Nanobody variants against a PepSY domain-containing protein

The target is a PepSY domain-containing protein from Planctomycetia: MTTVMAAPAVTRPQAIGIAEADAVLMYGKYLHTLVLEMSLHDNGWHLEYRPRRDGYRTGGGPHYVIDAETGAIVSKTYYQ

The starting nanobody, numbered sequentially along its chain: EVQLVESGGGLVQAGGSLRLSCVASGITDGIYTTAWYRQPPGNERDWVATIGVTTIQYADSVKGRFTVSRDNAKNTLYLQMNSLEPEDTATYYCWDLIGDIWGQGTLVTVSS

In silico complex, binder last:
Amino acid sequence: MTTVMAAPAVTRPQAIGIAEADAVLMYGKYLHTLVLEMSLHDNGWHLEYRPRRDGYRTGGGPHYVIDAETGAIVSKTYYQ
Amino acid sequence: EVQLVESGGGLVQAGGSLRLSCVASGITDGIYTTAWYRQPPGNERDWVATIGVTTIQYADSVKGRFTVSRDNAKNTLYLQMNSLEPEDTATYYCWDLIGDIWGQGTLVTVSS
């Protein structure tokens, strides 16, 4: 079933800014070692940071779910 | 299709300045978290600076001499390089963190 979603109150760049400000607290100047995948779901913006492929680390980074109406970080999970 | 294209490189004497540009195309709502890297001849690629939505970060080796900025209306990033040193000689690349997309590079040569 294909659903046309209404434009969210929190825009894509606003969601990036919220997640980025939080991620910088952990990573500081190492933010550039991560790549970001993001998508809009029924429960908000999903933003998954993970180490860039050409790095030596195999772990993950933070995965954010940001409420698309309020901008609240409703969950933050570190995946491996 | 998303592409990044760098320009503005060239030959400059030590102490001089250059401004590099990185133009993004094919992105529907802009570029937001991007970085400049450089690859000196015969060496590995080094991080130079990051400009995000709310953050700007610099490598220690360029802090105070280089300034990164963005013009969202033009989907263009800039790297203003002042007080250039021969050690700044490299191919400079822009990189989009979200798309994991690299530009083709622009060569900067700083002569002593």

All structures here are computed models of the nanobody with its target, and the binding outcomes are predictions drawn from them, not measurements.

1. Replacing D29 in CDR1 with threonine (D29T) was predicted to be harmful. The aspartate had rested against the target's R12 and formed a salt bridge with it, whereas the neutral threonine only grazed the arginine. Losing that charge pair was the likely cost, although hydrogen bonds from binder T55 to target E20 and from the binder's Y58 backbone to target K29 also disappeared. The starting design remained the parent sequence.

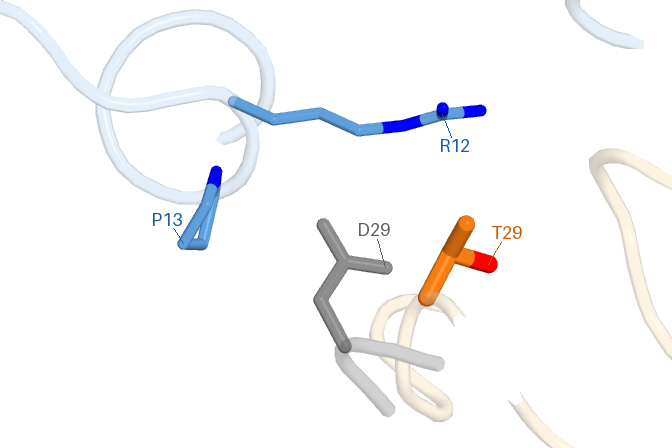
D29T beside target R12 and P13, with the old side chain in gray, the new one in orange and the target's residues in blue. Each close-up shows one of several predicted models, with close polar atoms joined by dashes; the description keeps to bonds found in a majority of the models.

2. With D29Y, predicted affinity decreased. An aromatic ring can lie against an arginine, but this tyrosine hardly reached the target's R12 and had no charge with which to keep the salt bridge. Binder T54 gained a contact with target G17, evidently too little to compensate. Since a small and a large neutral residue both fell short, the negative charge seemed to be what mattered in this parent sequence.

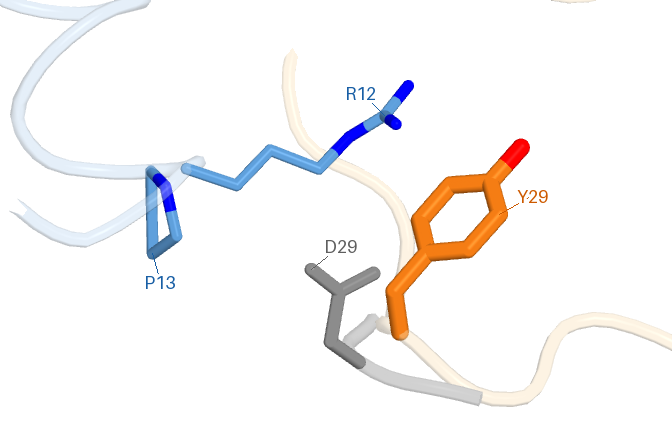
D29Y with target residues R12 and P13.

3. The CDR2 replacement T55V was predicted to be helpful. Valine has nearly the shape of threonine, with a methyl in place of the hydroxyl, so it kept the contact with target V24 and gave up the side-chain hydrogen bond to target E20. Next door, binder T54 settled against target G17 and hydrogen-bonded to its backbone, while binder D100 came into contact with target R52. The benefit may have come from these adjustments more than from the methyl itself. This variant became the parent sequence.

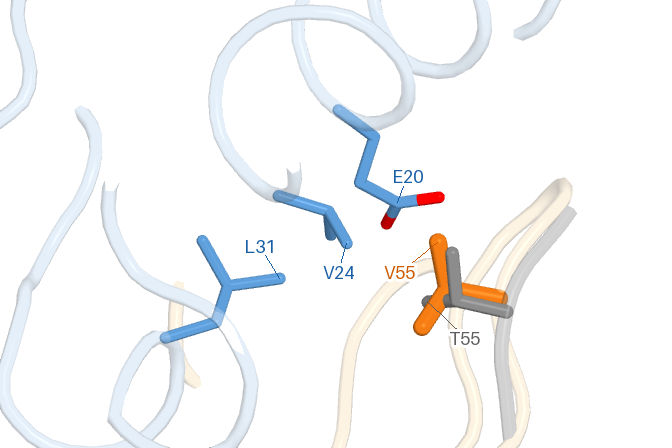
T55V with target residues E20, V24 and L31.

4. T50F, also in CDR2, gave a better predicted binder. The threonine had only brushed the target's H32, but the phenylalanine ring lay against both L31 and H32, probably covering a helical patch that the shorter residue had left underused. Binder V53 also reached target P13, and binder Q57 leaned on target K29. In exchange, binder T33 lost its hydrogen bond to target E20, and binder L97 drew away from target V35 and L36. T50F was carried forward alongside T55V.

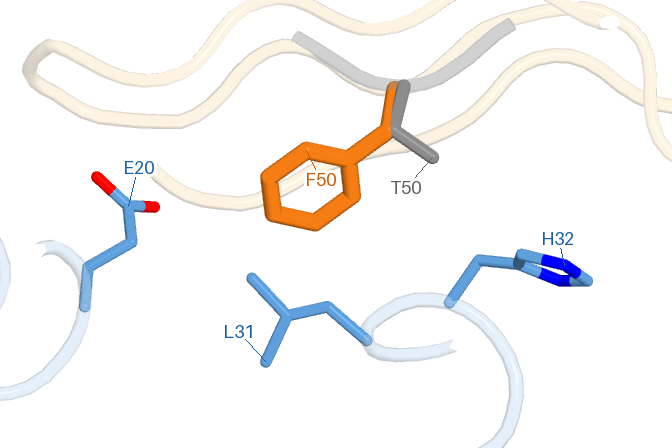
T50F with target residues E20, L31 and H32.

5. G30N in CDR1 was predicted to be harmless, with no real gain either. Glycine and asparagine both sat at the very edge of contact with the target's R12. The added amide found no partner, which probably explains why it made so little difference, and the parent sequence kept its glycine.

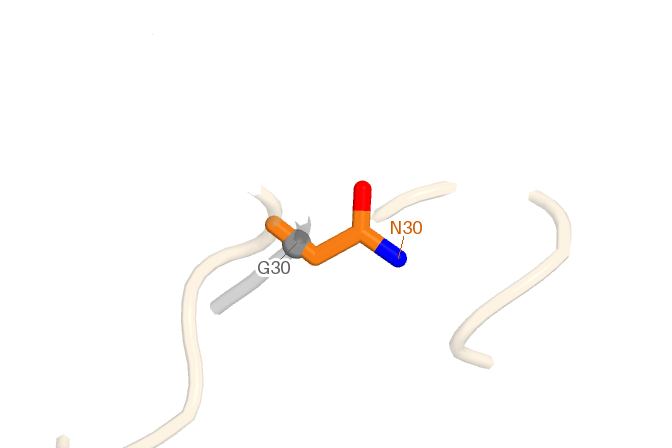
Close-up of G30N, with no target residue near enough to be drawn.

6. Predicted affinity stayed about level with Q57L in CDR2. The glutamine had hydrogen-bonded to the backbone of G28 and rested against K29, both in a target loop. Leucine could not make that bond and only skimmed target V24, G28, K29 and L31. The glutamine's contacts therefore looked dispensable, but the extra hydrophobic surface bought nothing, and Q57 stayed.

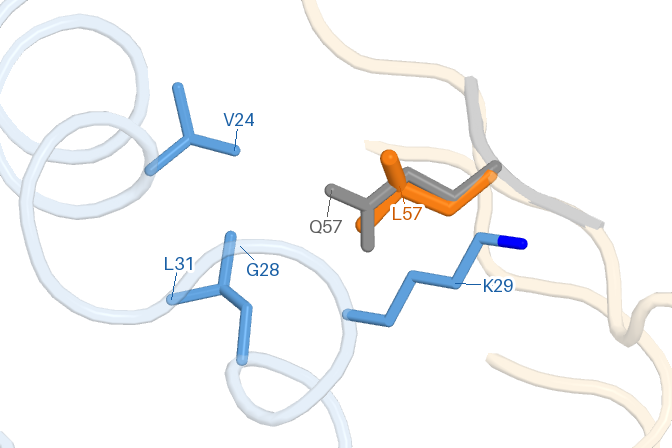
Q57L with target residues V24, G28, K29 and L31.

7. G52F in CDR2 was predicted to be damaging. Where glycine had scarcely met the target's E20, the new ring pressed against E20 and L31. Binder F50 gained contact with target K29, and binder L97 with target V35 and L36. However, binder Y37 lost its close fit with target H32, binder V53 left target P13, and binder Q57 lost its bond to the target's G28 backbone. A bulky nonpolar group beside a carboxylate may have been unfavorable and unsettled its neighbors, so glycine was retained.

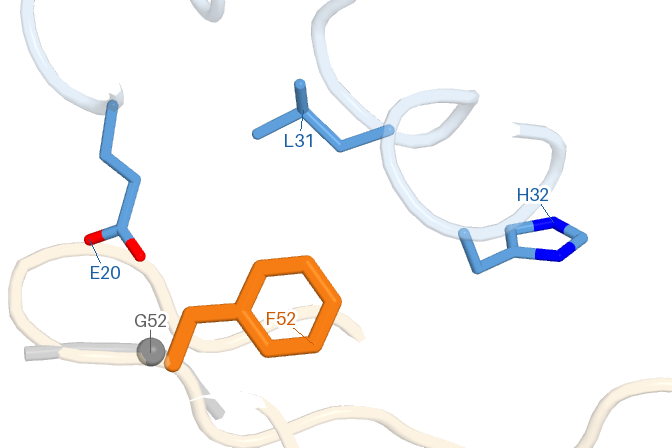
G52F with target residues E20, L31 and H32.

8. The CDR3 variant L97W was a much poorer predicted binder. Leucine had touched the target's L34 and made a backbone-to-backbone hydrogen bond with L36, on a target strand. Tryptophan spread across target E20, L34, V35, L36 and Y49 and hydrogen-bonded to the L34 backbone, but the pairing with L36 was gone, as was the contact between binder W95 and target H32. The indole was probably too large to fit without disturbing the binder's main chain. Despite its broader reach, it was dropped.

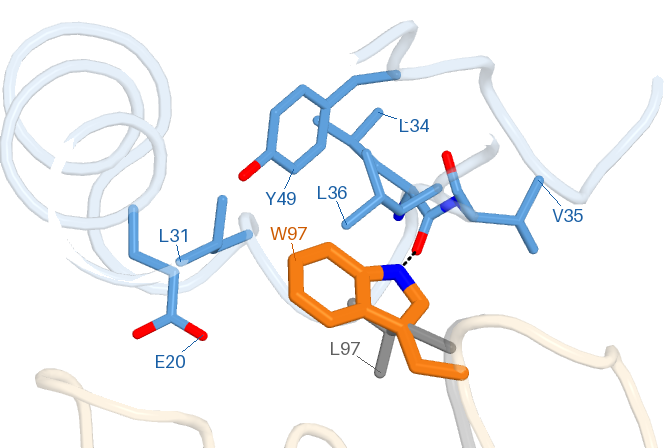
L97W with target residues E20, L31, L34, V35, L36 and Y49.

9. Y32D in the binder's CDR1 was predicted to be tolerated, leaving affinity roughly where it was. Aspartate kept the tyrosine's contacts with target P13 and I16 and added a salt bridge to target R12. Elsewhere, binder V55 reached target L31, while binder W95 lost touch with target H32. The new charge pair may simply have balanced the loss of aromatic surface. The replacement was not adopted.

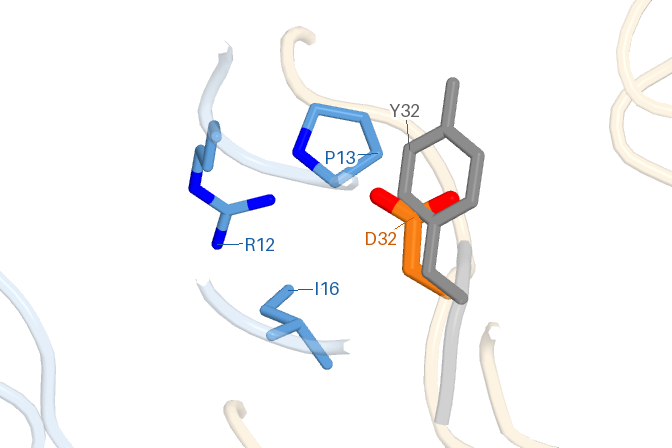
Y32D with target residues R12, P13 and I16.

10. Shrinking Y58 in CDR2 to serine (Y58S) had no appreciable effect on predicted affinity. This position hydrogen-bonded to the target's K29 through its backbone, which serine did just as tyrosine had. The ring apparently contributed little to the interface, and the parent sequence was left as it was.

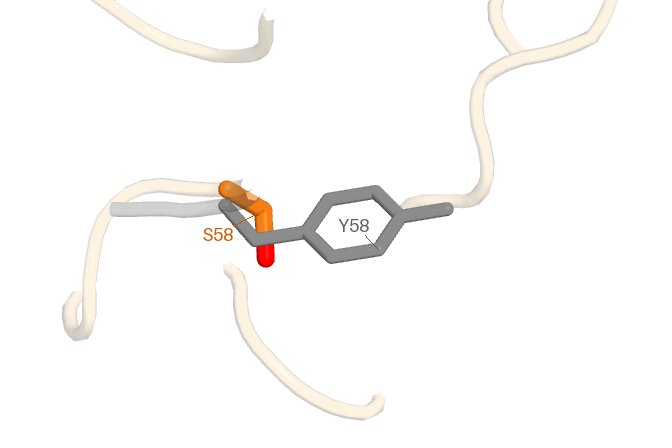
Close-up of Y58S, where no target residue lies close enough to be shown.

11. Predicted affinity decreased with L97F. Phenylalanine preserved the backbone pairing with target L36 and the contact with L34, and it extended to target L31 and H32. At the same time, binder F50 and W95 both lost contact with that histidine, and binder D100 parted from target R52. The ring seemed to compete for a surface that other binder aromatics already covered. The retained backbone bond may explain why the penalty was milder than with tryptophan, but leucine still stayed.

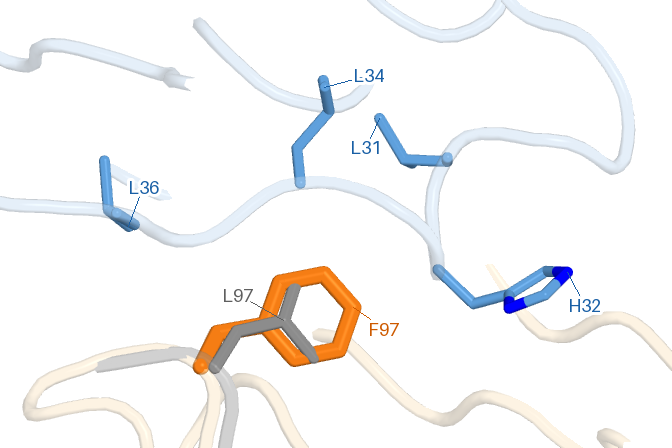
L97F with target residues L31, H32, L34 and L36.

12. L97Q was predicted to be advantageous. Glutamine kept the backbone pairing with target L36, lay along V35 and L36, and added hydrogen bonds to the target backbone at L31 and L34. Although these target residues are hydrophobic, their main chain is polar, and a slim side chain ending in an amide can plausibly satisfy it as leucine cannot. Binder I98 also reached target M38, and binder D100 formed a salt bridge with target R52, while binder Y37 fitted less closely against target H32. L97Q joined T50F and T55V in the parent sequence.

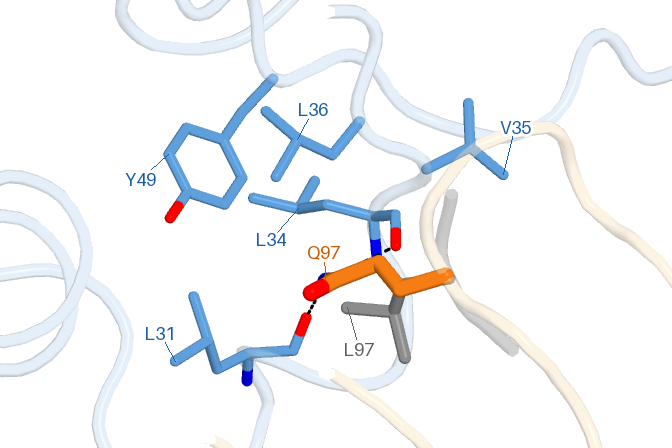
L97Q with target residues L31, L34, V35, L36 and Y49.

13. T54A in CDR2 was predicted to be harmless but brought no improvement. Threonine had bonded to the target's E20 through both its backbone and its hydroxyl. Alanine kept the backbone bond and sat against target G17. Binder T33 regained its bond to E20, perhaps making up for the missing hydroxyl, and binder V55 and W102 met target L31 and R52, respectively. The binder's G30 backbone lost a bond to target R12. With the trade about even, T54 remained.

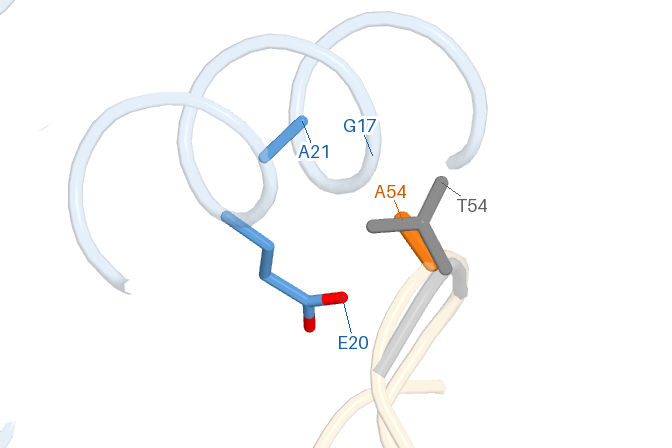
T54A with target residues G17, E20 and A21.

14. Q97R was predicted to be severely damaging. Arginine still hydrogen-bonded to the target backbone at L31 and L34, and it stretched to target I16, E20, L36 and Y49, forming a salt bridge with E20. But the backbone pairing with L36 was lost and the nanobody took up a different pose. As with tryptophan, an oversized side chain probably could not be accommodated in the original arrangement, and an attractive charge pair did not rescue it. Glutamine was kept.

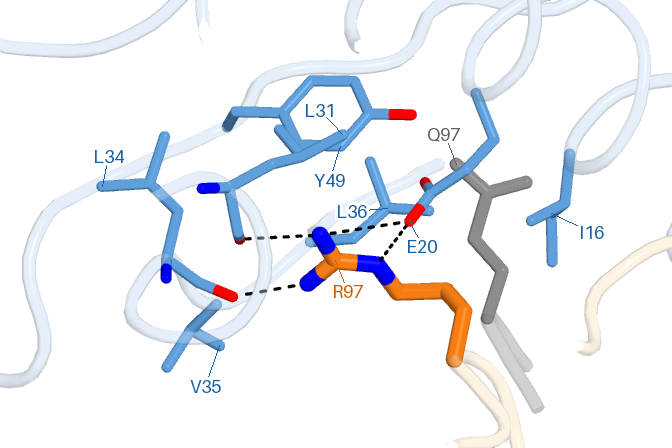
Q97R, with the old binder overlaid on the new pose, beside target I16, E20, L31, L34, V35, L36 and Y49.

15. With V55S, predicted affinity was essentially unchanged. Serine preserved the backbone hydrogen bond to target E20 but lacked valine's side-chain contacts with E20 and V24, and binder V53 slipped away from target P13. This argued against reading the earlier T55V gain as a simple need for hydrophobicity. The parent sequence had changed in between, and the contacts did not explain why serine matched valine when threonine had not. Valine stayed in place.

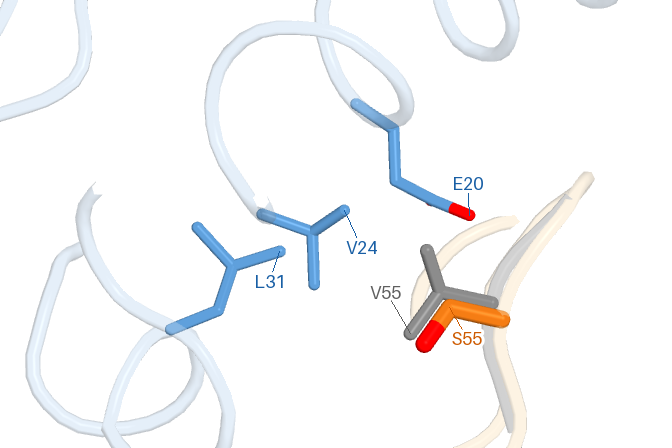
V55S with target residues E20, V24 and L31.

16. T54P was predicted to be tolerated, neither better nor worse than the parent sequence. Proline has no backbone NH or hydroxyl, so the threonine's hydrogen bonds to target E20 vanished, and the ring rested against target G17 and E20 instead. Binder Y37 closed up on target H32, binder V53 left target P13, and binder K63 came near the like-charged target K29. A snug fit against the helix apparently could stand in for the bonds, but gave no reason to keep proline.

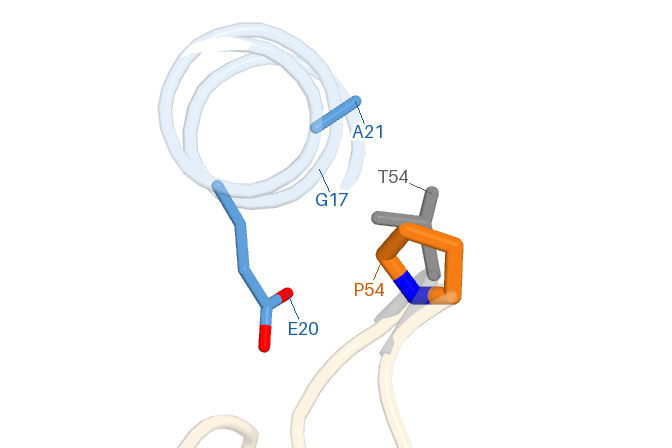
T54P with target residues G17, E20 and A21.

17. Y58K made little difference to predicted affinity. In the current parent sequence the tyrosine was only marginally in contact with the target's K29, and the lysine variant restored the backbone hydrogen bond to it. Together with the serine result, this suggested that the side chain here mattered little, even when positively charged. Y58 was retained.

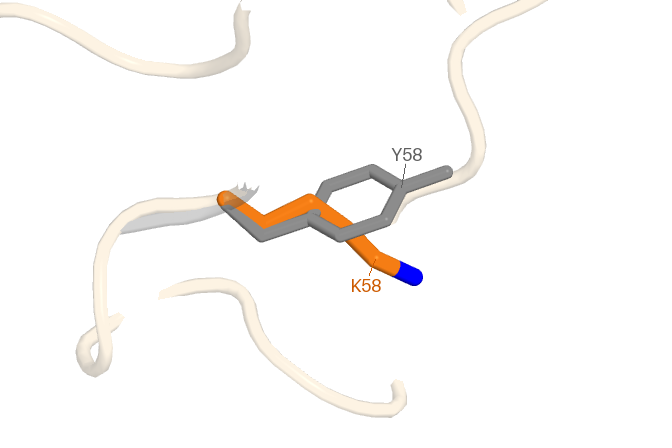
Close-up of Y58K, with no target residue within drawing range.

18. T54V was about as good a predicted binder as the parent sequence. Valine kept the backbone bond to target E20 and exchanged the hydroxyl's bond for contacts with target G17 and A21, small residues on the same face of the helix. Binder T33 again bonded to E20, while binder K63 approached target K29, a potentially repulsive pairing. The position seemed to accept a range of compact side chains, and threonine was left there.

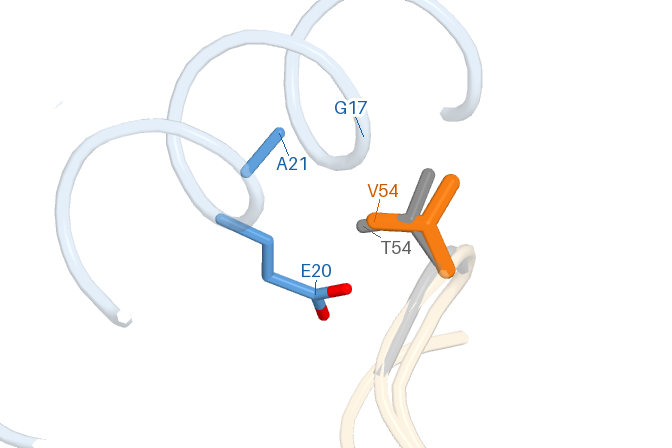
T54V with target residues G17, E20 and A21.

19. F50Y was predicted to be harmless, without any added benefit. Tyrosine covered the target's L31 and H32 as phenylalanine had, and its hydroxyl made no new hydrogen bond. The ring common to both was thus the likely useful feature, and F50 was kept.

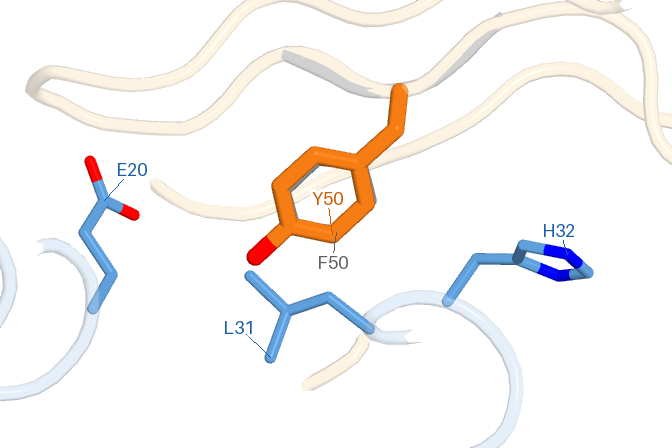
F50Y with target residues E20, L31 and H32.

The best design overall was variant 12, which combined T50F, T55V and L97Q. It was a far better predicted binder than the starting nanobody, and its interface was modeled with confidence.

Its sequence: EVQLVESGGGLVQAGGSLRLSCVASGITDGIYTTAWYRQPPGNERDWVAFIGVTVIQYADSVKGRFTVSRDNAKNTLYLQMNSLEPEDTATYYCWDQIGDIWGQGTLVTVSS

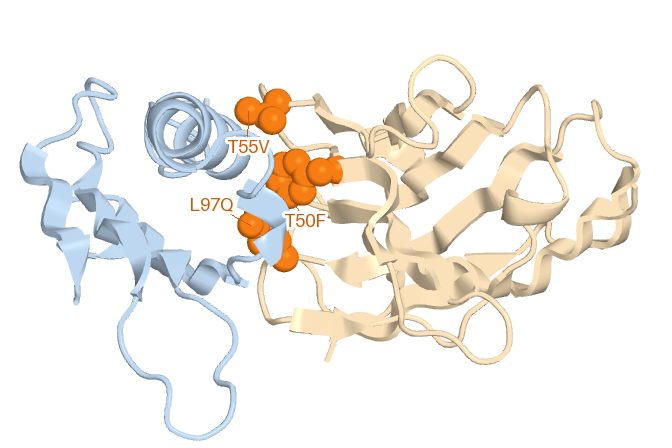
The whole final complex, with the target in pale blue, the binder in pale orange and the side chains that differ from the start as orange spheres.

For this target, the predictions favor an aromatic ring at binder position 50, either phenylalanine or tyrosine, over target L31 and H32. At binder position 97 they favor glutamine, which bonded to the target backbone at L31 and L34 while keeping the main-chain pairing with L36. Around these, binder Y37, W47 and W95 engaged target H32, binder I98 covered target I16, L36 and M38, and binder D60 and D100 paired with target K29 and R52. Those supporting residues were never varied, so their importance rests on the modeled contacts alone.

Along the target helix carrying E20, the predictions favor keeping glycine at binder position 52 and compact residues at 54 and 55, with valine ahead of threonine at 55 and serine comparable to valine. Aspartate was preferred at binder position 29, beside target R12, although the final model showed contact there without the original salt bridge. Binder positions 30, 32, 57 and 58 accepted the replacements tried without gaining from them.

The things to avoid are neutral replacements for binder D29, a bulky ring at 52, and phenylalanine, tryptophan or arginine at 97. The large residues at 52 and 97 all reached more of the target yet lowered predicted affinity, so added bulk is favored only where it fills free space and leaves the backbone pairing and neighboring contacts largely intact.